# Fitting a nanobody to a loop and its neighboring helices

An exposed loop and the side of a helix ask different things of a binder. A loop offers backbone groups for hydrogen bonding, but only to a partner that lines up with them. A helix has used most of its backbone groups internally and must be recognized through its side chains. This site, on an HPt domain-containing protein from Paraglaciecola, combines the two, with acidic residues scattered among hydrophobic ones.

Target sequence: MNQDPIIFDVGFALRQFSGNESLLVKMLGKFNEQYQGVEETLVSDIRLQNLDAVRQQVHTIKGVSGNLGMIALHQASRDFEAKIKSEAPETLNCNQYISVLKQTLTMTNEYANTVQSADAATSNAAQGEVNPQGKQELLKALKRNEFITPDKLEQYIRDCALDNDTQSALRNAIDDLDYPAAIALLE

Starting nanobody: QVQLQESGGGLVMTGGSLRLSCAVSGRKFVLVPMAWFRQAPGKEREFVSGMNFIINTTYSADSVKDRFTISRDKTKNTVYLQMNSLKPEDTAVYYCAATLTLYAGPTTRVEQYDYWGQGTQVTVSS

Co-folded model of the target and the binder:
Amino acid sequence: MNQDPIIFDVGFALRQFSGNESLLVKMLGKFNEQYQGVEETLVSDIRLQNLDAVRQQVHTIKGVSGNLGMIALHQASRDFEAKIKSEAPETLNCNQYISVLKQTLTMTNEYANTVQSADAATSNAAQGEVNPQGKQELLKALKRNEFITPDKLEQYIRDCALDNDTQSALRNAIDDLDYPAAIALLE
Amino acid sequence: QVQLQESGGGLVMTGGSLRLSCAVSGRKFVLVPMAWFRQAPGKEREFVSGMNFIINTTYSADSVKDRFTISRDKTKNTVYLQMNSLKPEDTAVYYCAATLTLYAGPTTRVEQYDYWGQGTQVTVSS
């Protein structure tokens, strides 16, 4: 293989969730919780020749990994599912599949932790004090179509104590000069 | 959308030091794998040093790994390349690059990066 496998295509995953990174992180958390330790189940099922159970599990992982941008795991699931259907049970080996699965769990978990740590730092700053005058000043500036500098925007966001999803939507709307959308987020 | 702008290039004497900066905007910077590349006149763009901020690992080309250090300041949305013990062969245009793709191994090839700055000239004189 001439290229390194893609473990996680963040851009693809974000597009699947319409740019909602908080929702993506939540779904990665569910994936990691669901499949933590699943390699032990797969090894046991193969040893006991419960191959229908193995196939069902791998098939489910194939679907979920494809939706979440877990490119290498999706391909490995597709390949391993084909092997289960076509090879004798005594020749099946899941070591490569498990290696890809573990790497995917590790890297997506670290991605989710990294995003959550960045969000916590931002939220702690915003949770210091709520200033209702800041929200009214932001609404006033938006309704007057005033230019909002990046520094001023960050001050408004701190004053408004908005959740992370709303903060992101507000930044995007103002960066795009879509002031009606920004106003809708605040009213 | 990730946007990149380099600064800090210039003229420096052999043995000197220089620090390049890459301003990153759009997406939260802790989520973007990034690297520095360089291109000398008449040569192909080559990998210098990179960092995968998700798994907090760094990689450097053998020719620079004892002299160049990539780092990041999360609070300023800035990535740096500290270049020490500069040599004339380090003369090049230096590019900051980023991707939203997490690979299994080091991300050291030009085609793996989707976002590029305009470049900053570094000239090392004898």

Every structure and binding outcome here comes from prediction rather than measurement. Residues are numbered sequentially along each chain, without an antibody numbering scheme.

In the starting model, the binder's CDR3 runs along the target's N-terminal loop, where L100, L102 and A104 make backbone hydrogen bonds. The binder's L31 (CDR1) and I54 (CDR2) rest on the helix bearing target Y111 and T114. Binder R27 and K28, in CDR1, form salt bridges with target E21 and D119, respectively.

Each candidate changes a few binder residues and is compared with the reference, the best design so far.

## A104Y/E111T

Should A104Y/E111T be a priority for making? No, predicted binding falls sharply. Binder A104 nestles against target P5 and I7 and hydrogen-bonds to P5 and Q103, while binder E111, also in CDR3, only grazes target Q3. The candidate cannot be placed reliably. Tyrosine may be too large for alanine's niche, though the changes are not tested separately.

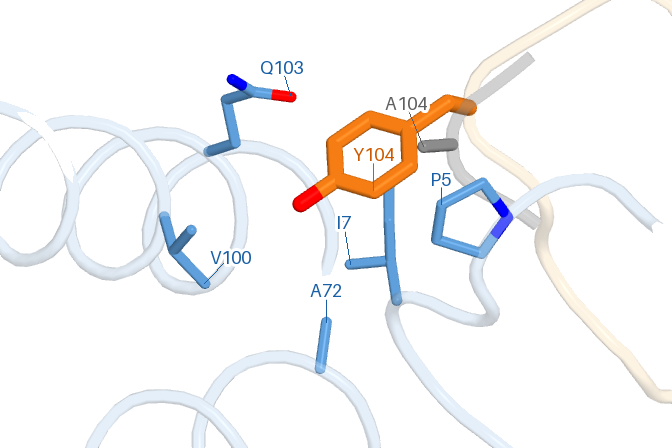
A104Y near target P5, I7 and Q103, with the old side chain gray, the new one orange and target residues blue. In every panel, a dashed line is a polar contact in that particular model; some don't hold up in repeat predictions, and the text doesn't count them.

## T101W/Y103M

Is binding diminished in T101W/Y103M? Yes, greatly, according to the prediction. Both original CDR3 residues lean on target I6, and Y103 also meets target D4. No trustworthy model of the new complex emerges. Tryptophan could crowd the loop, but there are no new contacts to confirm this.

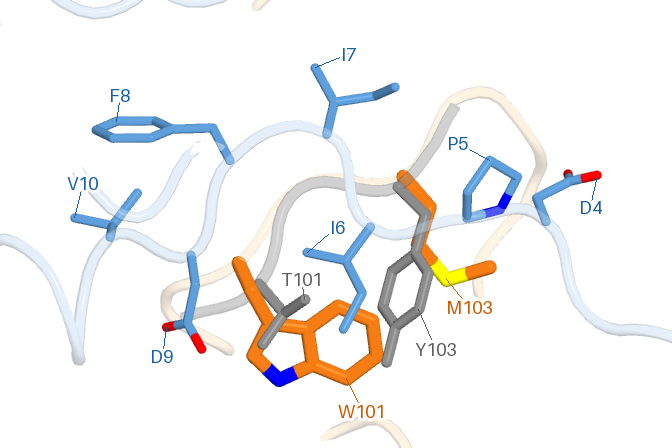
T101W and Y103M along target residues D4 to V10.

## T101G/R109G

Would T101G/R109G help or hurt the interaction? It is predicted to hurt. Binder G101 only skims target I6 and F8, and G109 loses arginine's faint touch on target N2. Binder E111 gains a hydrogen bond to target Q3, but the backbone bonds from L100 to target G11 and from A104 to target P5 disappear. Glycines may leave CDR3 too flexible.

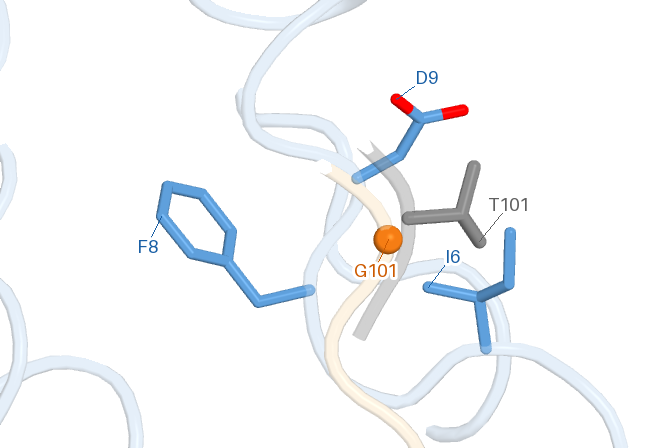
T101G beside target I6, F8 and D9.

## K28Q/I55L/A104P

Does K28Q/I55L/A104P damage binding? It does, severely in the prediction, and no dependable pose results. Glutamine cannot keep K28's salt bridge to target D119, whereas I55, in CDR2, has only a light contact with target M107 to lose. Proline lacks a backbone NH and may disrupt A104's hydrogen bonding to the target loop.

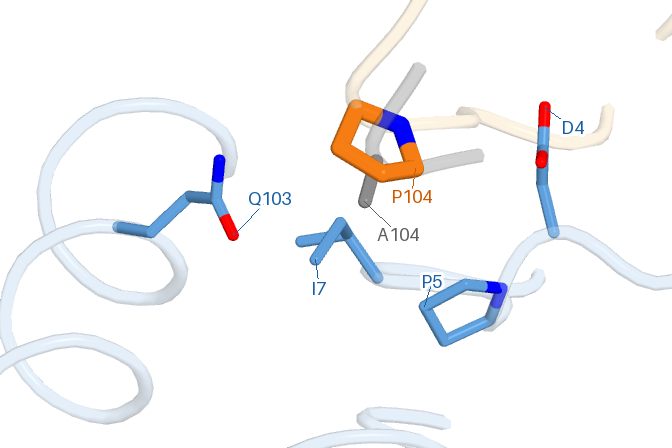
A104P near target D4, P5, I7 and Q103.

## Y103F/G105T

Is Y103F/G105T worth prioritizing? No, modelled binding drops steeply. F103 keeps tyrosine's contacts with target D4 and I6. T105 turns glycine's slight contact with D4 into a hydrogen bond, and binder R109 and Q112 also engage that aspartate. Binder I54 gains target M107, while L100 loses its hold on target G11. With so much gained, the contacts do not explain the size of the drop.

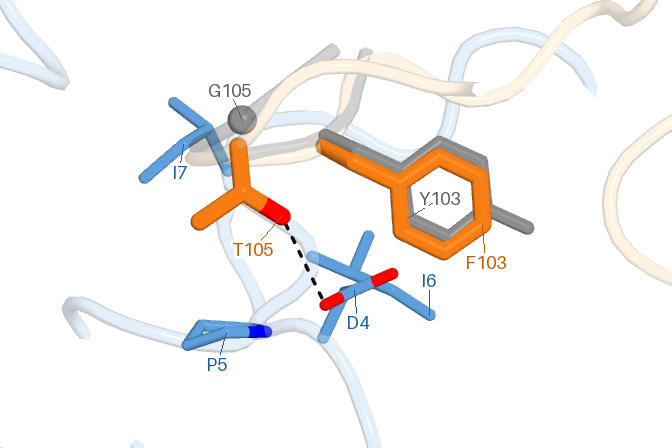
Y103F and G105T beside target D4, P5, I6 and I7.

## Y103G/R109M

Does Y103G/R109M diminish binding? Yes, the predicted loss is large, and the binder's placement becomes uncertain. Glycine removes the side chain covering target D4 and I6, while methionine removes a positive charge that lies close to target N2. Losing that cover is a plausible cause, though not an isolated one.

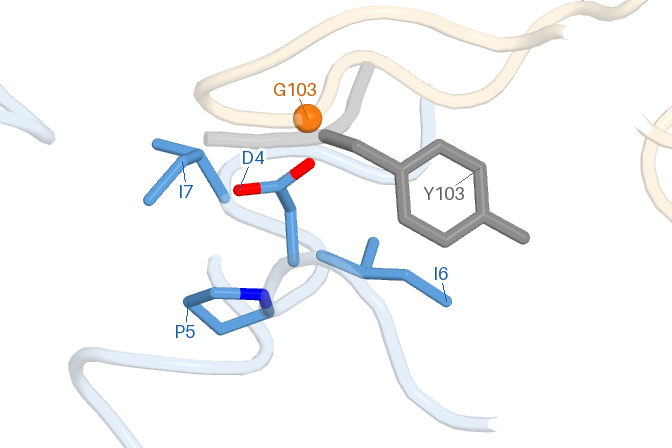
Y103G beside target D4, P5, I6 and I7.

## R27D/A104T

Would R27D/A104T help or hurt? It is expected to hurt badly, and no reliable complex is obtained. Aspartate puts a negative charge where R27 pairs with target E21. Threonine brings a branched side chain into alanine's place against target P5 and I7. Repulsion, crowding or both could be responsible.

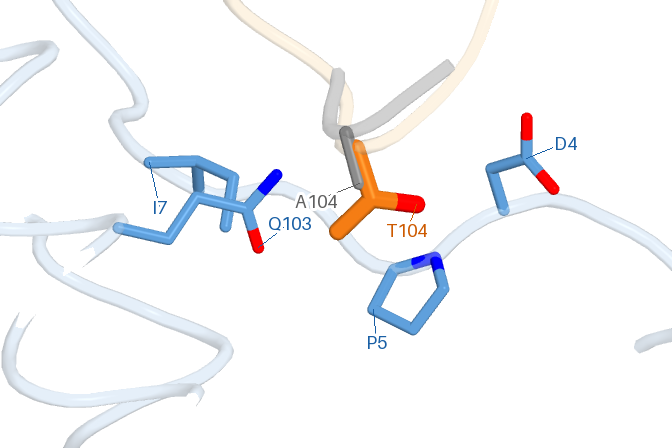
A104T near target D4, P5, I7 and Q103.

## R27L/L31S

Does R27L/L31S harm binding? It does; predicted binding suffers. L27 loses the salt bridge to target E21 and finds no lasting replacement. Where L31 spans target Y111, T114 and V115, the small, polar serine reaches only T114. CDR1 thus gives up both charge pairing and hydrophobic cover.

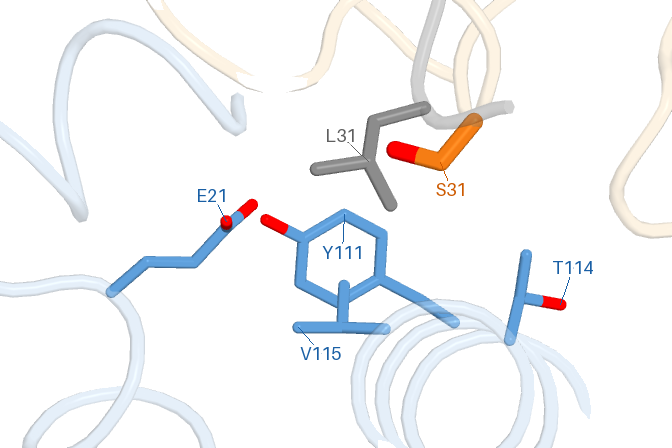
L31S with target E21, Y111, T114 and V115.

## L100I/L102Y/Y103E

Should L100I/L102Y/Y103E move up the queue? No, computed binding falls a long way, with no credible pose. Binder L100 and L102 pair with the target backbone and both touch target V10. Isoleucine branches closer to the backbone, tyrosine adds bulk, and E103 brings an acid to where Y103 meets target D4. Repulsion is one possible explanation among several.

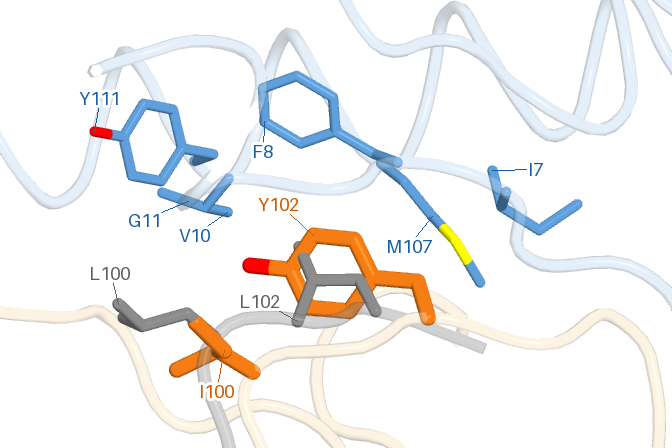
L100I and L102Y with target I7, F8, V10, G11, M107 and Y111.

## L31M/I54L/L102F

Is binding diminished in L31M/I54L/L102F? Yes, in the prediction it is. M31 keeps target T114 but loses Y111 and V115, and L54 keeps target E110 and Y111 but loses T114. F102 preserves leucine's contacts and adds target M107, while L100 loses its backbone bond to target G11. Thinner coverage of the helix may outweigh whatever the ring adds.

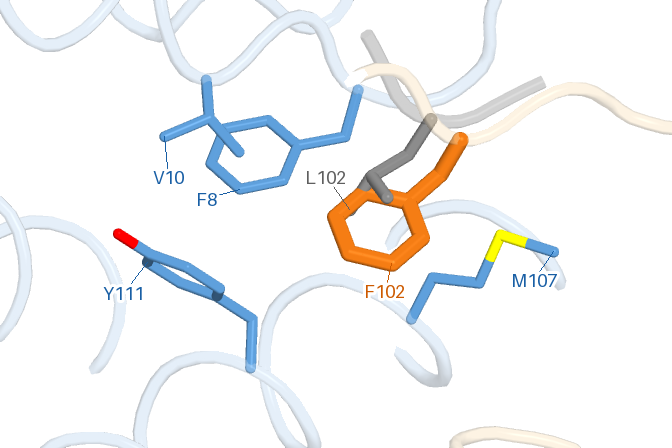
L102F among target F8, V10, M107 and Y111.

## L102M/G105K/R109A

Would L102M/G105K/R109A help or hurt the interaction? The prediction says it hurts greatly. Flexible methionine replaces the leucine against target F8 and V10, lysine adds length and charge beside target D4, and alanine trims the arginine near target N2. The resulting model is too uncertain to show which matters.

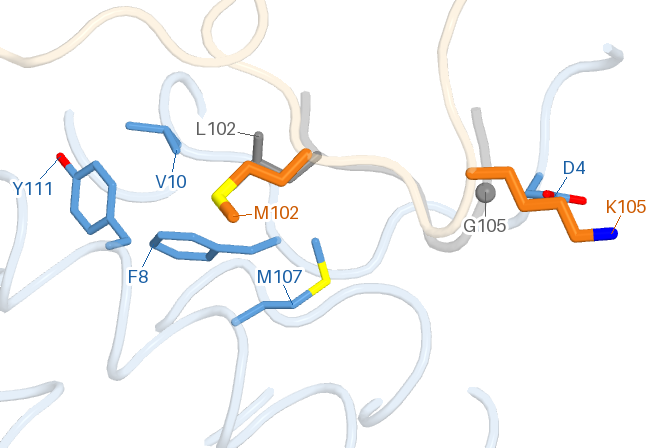
L102M and G105K with target D4, F8, V10, M107 and Y111.

## R27I/L102Y

Does R27I/L102Y damage binding? It does; modelled binding weakens. Y102 keeps the backbone bonds to target I7 and F8 and extends to target M107 and Y111, and binder I54 also picks up M107. I27, however, cannot pair with target E21. The ring appears to fit, so the lost salt bridge is a likely cost, though burying tyrosine's hydroxyl could contribute.

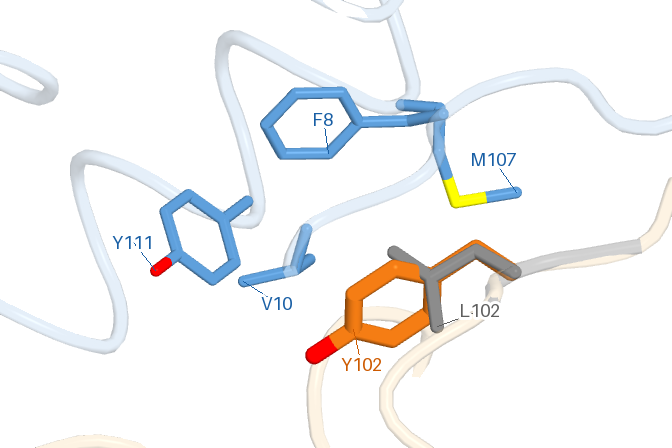
L102Y among target F8, V10, M107 and Y111.

## L100P/P106D

Should L100P/P106D be prioritized? No, predicted binding falls markedly. P100 holds on to target V10 but loses leucine's backbone bond and packing with target G11. D106, like the proline it replaces, only brushes target D4, but now sets one acid near another. Moving a proline within CDR3 may also distort it.

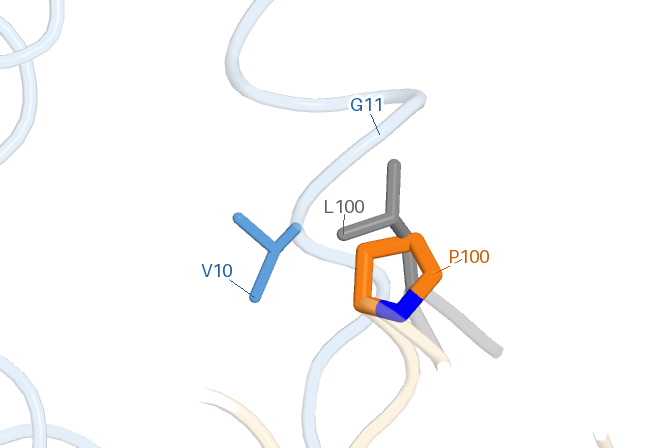
L100P beside target V10 and G11.

## F53H/Y103R

Is binding diminished in F53H/Y103R? No, it is predicted to be enhanced. H53, in CDR2, grazes target T114 just as phenylalanine does. R103 keeps tyrosine's contacts with target D4 and I6 and adds a hydrogen bond to the D4 backbone. Arginine's long stalk and positive tip plausibly suit this partly hydrophobic, partly acidic loop, although H53 may share the credit. Both changes enter the reference.

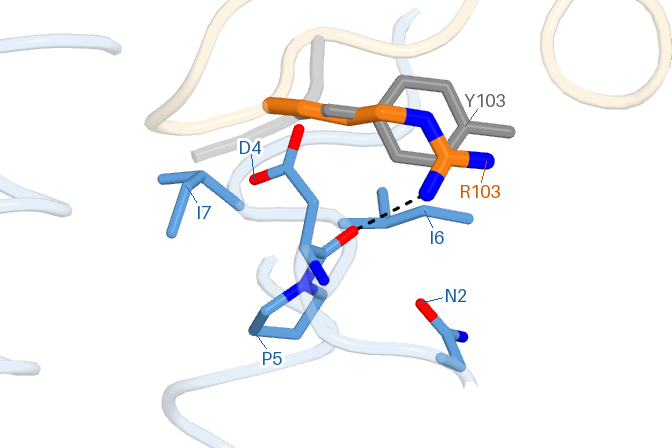
Y103R with target N2, D4, P5, I6 and I7.

## L31F/T101L/G105N

Would L31F/T101L/G105N help or hurt? It is predicted to help. In the current reference, L31 touches only target V115, whereas F31 spreads over Y111, T114, V115 and A118. L101 keeps threonine's contacts with target I6 and D9. N105 retains a backbone hydrogen bond to target D4 and adds one through its side chain.

Binder I55 also gains target E110, and T107 and R109 engage target Q3. L100 loses its backbone bond to target G11, so that bond is evidently not essential. Broader helix coverage may be part of the benefit, and all three changes are carried forward.

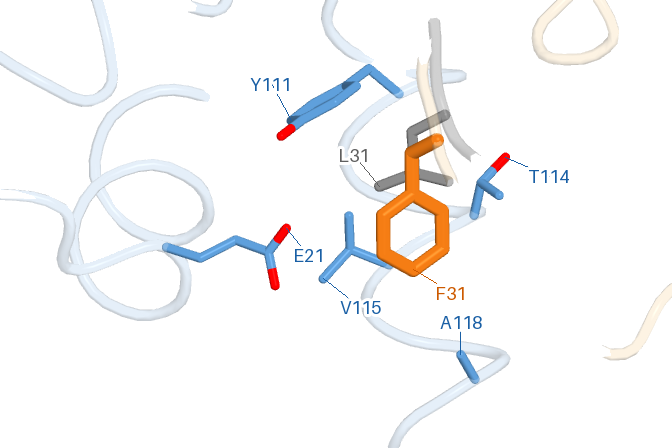
L31F with target E21, Y111, T114, V115 and A118, the old binder laid onto the new pose.

## R27Q/F31N

Does R27Q/F31N damage binding? It does; computed binding suffers, and the binder shifts on the target. R27 now forms salt bridges with both target E21 and D119, and neutral glutamine keeps neither. N31 reduces phenylalanine's broad footprint to target T114 alone. Polarity seems a poor substitute for charge at one position and hydrophobic area at the other.

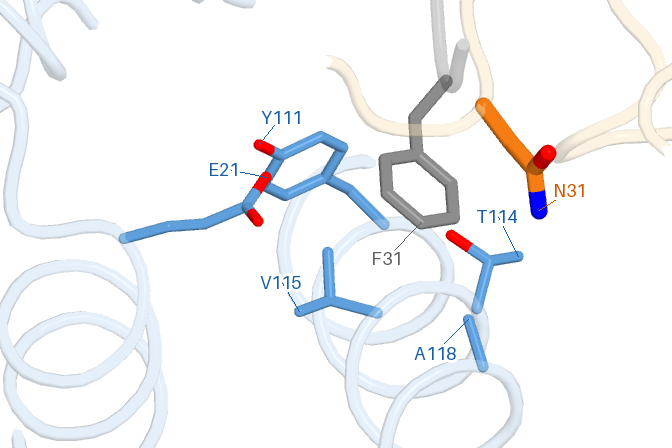
F31N with target E21, Y111, T114, V115 and A118.

## L102F/T107S

Does L102F/T107S deserve priority? Yes, predicted binding rises. F102 keeps the backbone bonds to target I7 and F8 and the contacts with F8, V10 and M107, and it adds target Y111. Binder I54 gains target M107. Meanwhile, S107 in CDR3 gives up threonine's hydrogen bond to target Q3, and R109 stops resting against Q3.

The ring probably fills the space between loop and helix better. Its earlier appearance, with L31M/I54L, came in a different background with reduced helix coverage. Both changes join the reference.

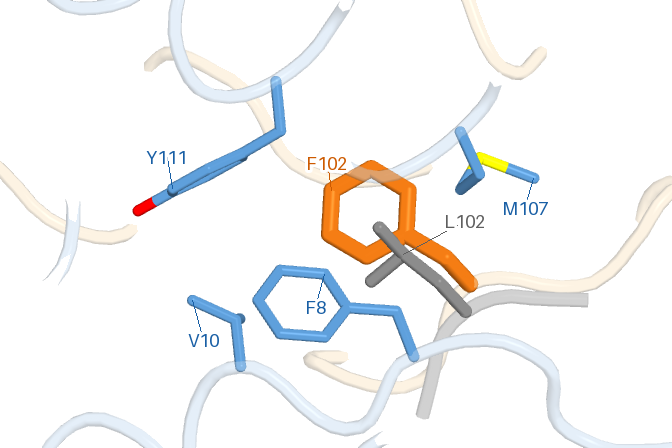
L102F among target F8, V10, M107 and Y111.

## F31R/I55T/T108P

Is binding diminished in F31R/I55T/T108P? Yes, the prediction is weaker. R31 gains a salt bridge to target E21 and keeps T114 and V115, but loses Y111 and A118. T55 keeps target M107 and loses E110. In CDR3, P108 makes a new contact with target M1, and S107 and R109 settle against target Q3, but L100 loses its packing with target V10. The gains apparently fail to repay the lost nonpolar contact.

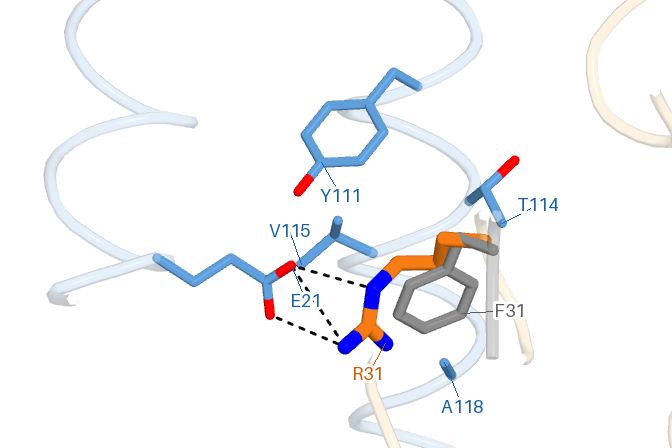
F31R with target E21, Y111, T114, V115 and A118.

## The resulting design

The best design carries L31F/F53H/T101L/L102F/Y103R/G105N/T107S. Its predicted binding is far better than the start's, and its interface is modelled with confidence.

Final sequence: QVQLQESGGGLVMTGGSLRLSCAVSGRKFVFVPMAWFRQAPGKEREFVSGMNHIINTTYSADSVKDRFTISRDKTKNTVYLQMNSLKPEDTAVYYCAATLLFRANPSTRVEQYDYWGQGTQVTVSS

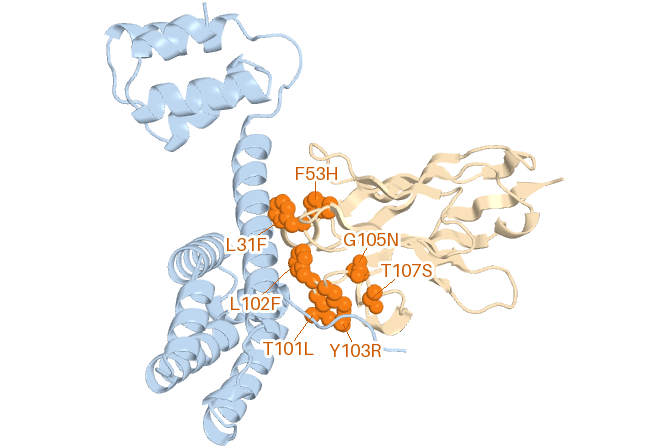
The whole final complex, with the target pale blue, the binder pale orange and side chains that differ from the start as orange spheres.

## What this target wants

Because the changes come in groups, preferences at single positions are inferences. Along the target loop, the predictions favor a CDR3 whose backbone pairs with target I7, F8 and V10. They favor leucine at binder positions 100 and 101, and phenylalanine at 102 to link target F8 and V10 with M107 and Y111. Around target D4, they favor the binder's R103 and N105, although hydrogen bonds to that aspartate do not guarantee a gain.

On the helices, the predictions favor hydrophobic cover: binder F31 over target Y111, T114, V115 and A118, with I54 and I55 against the stretch around target M107 and E110. They also favor keeping binder R27 to pair with target E21 and D119.

The predictions argue against candidates that remove the positive charge at binder position 27, put a polar residue at 31 or enlarge A104. The same goes for glycine at 101 or 103, tryptophan at 101, proline at 100, and new acids near target D4.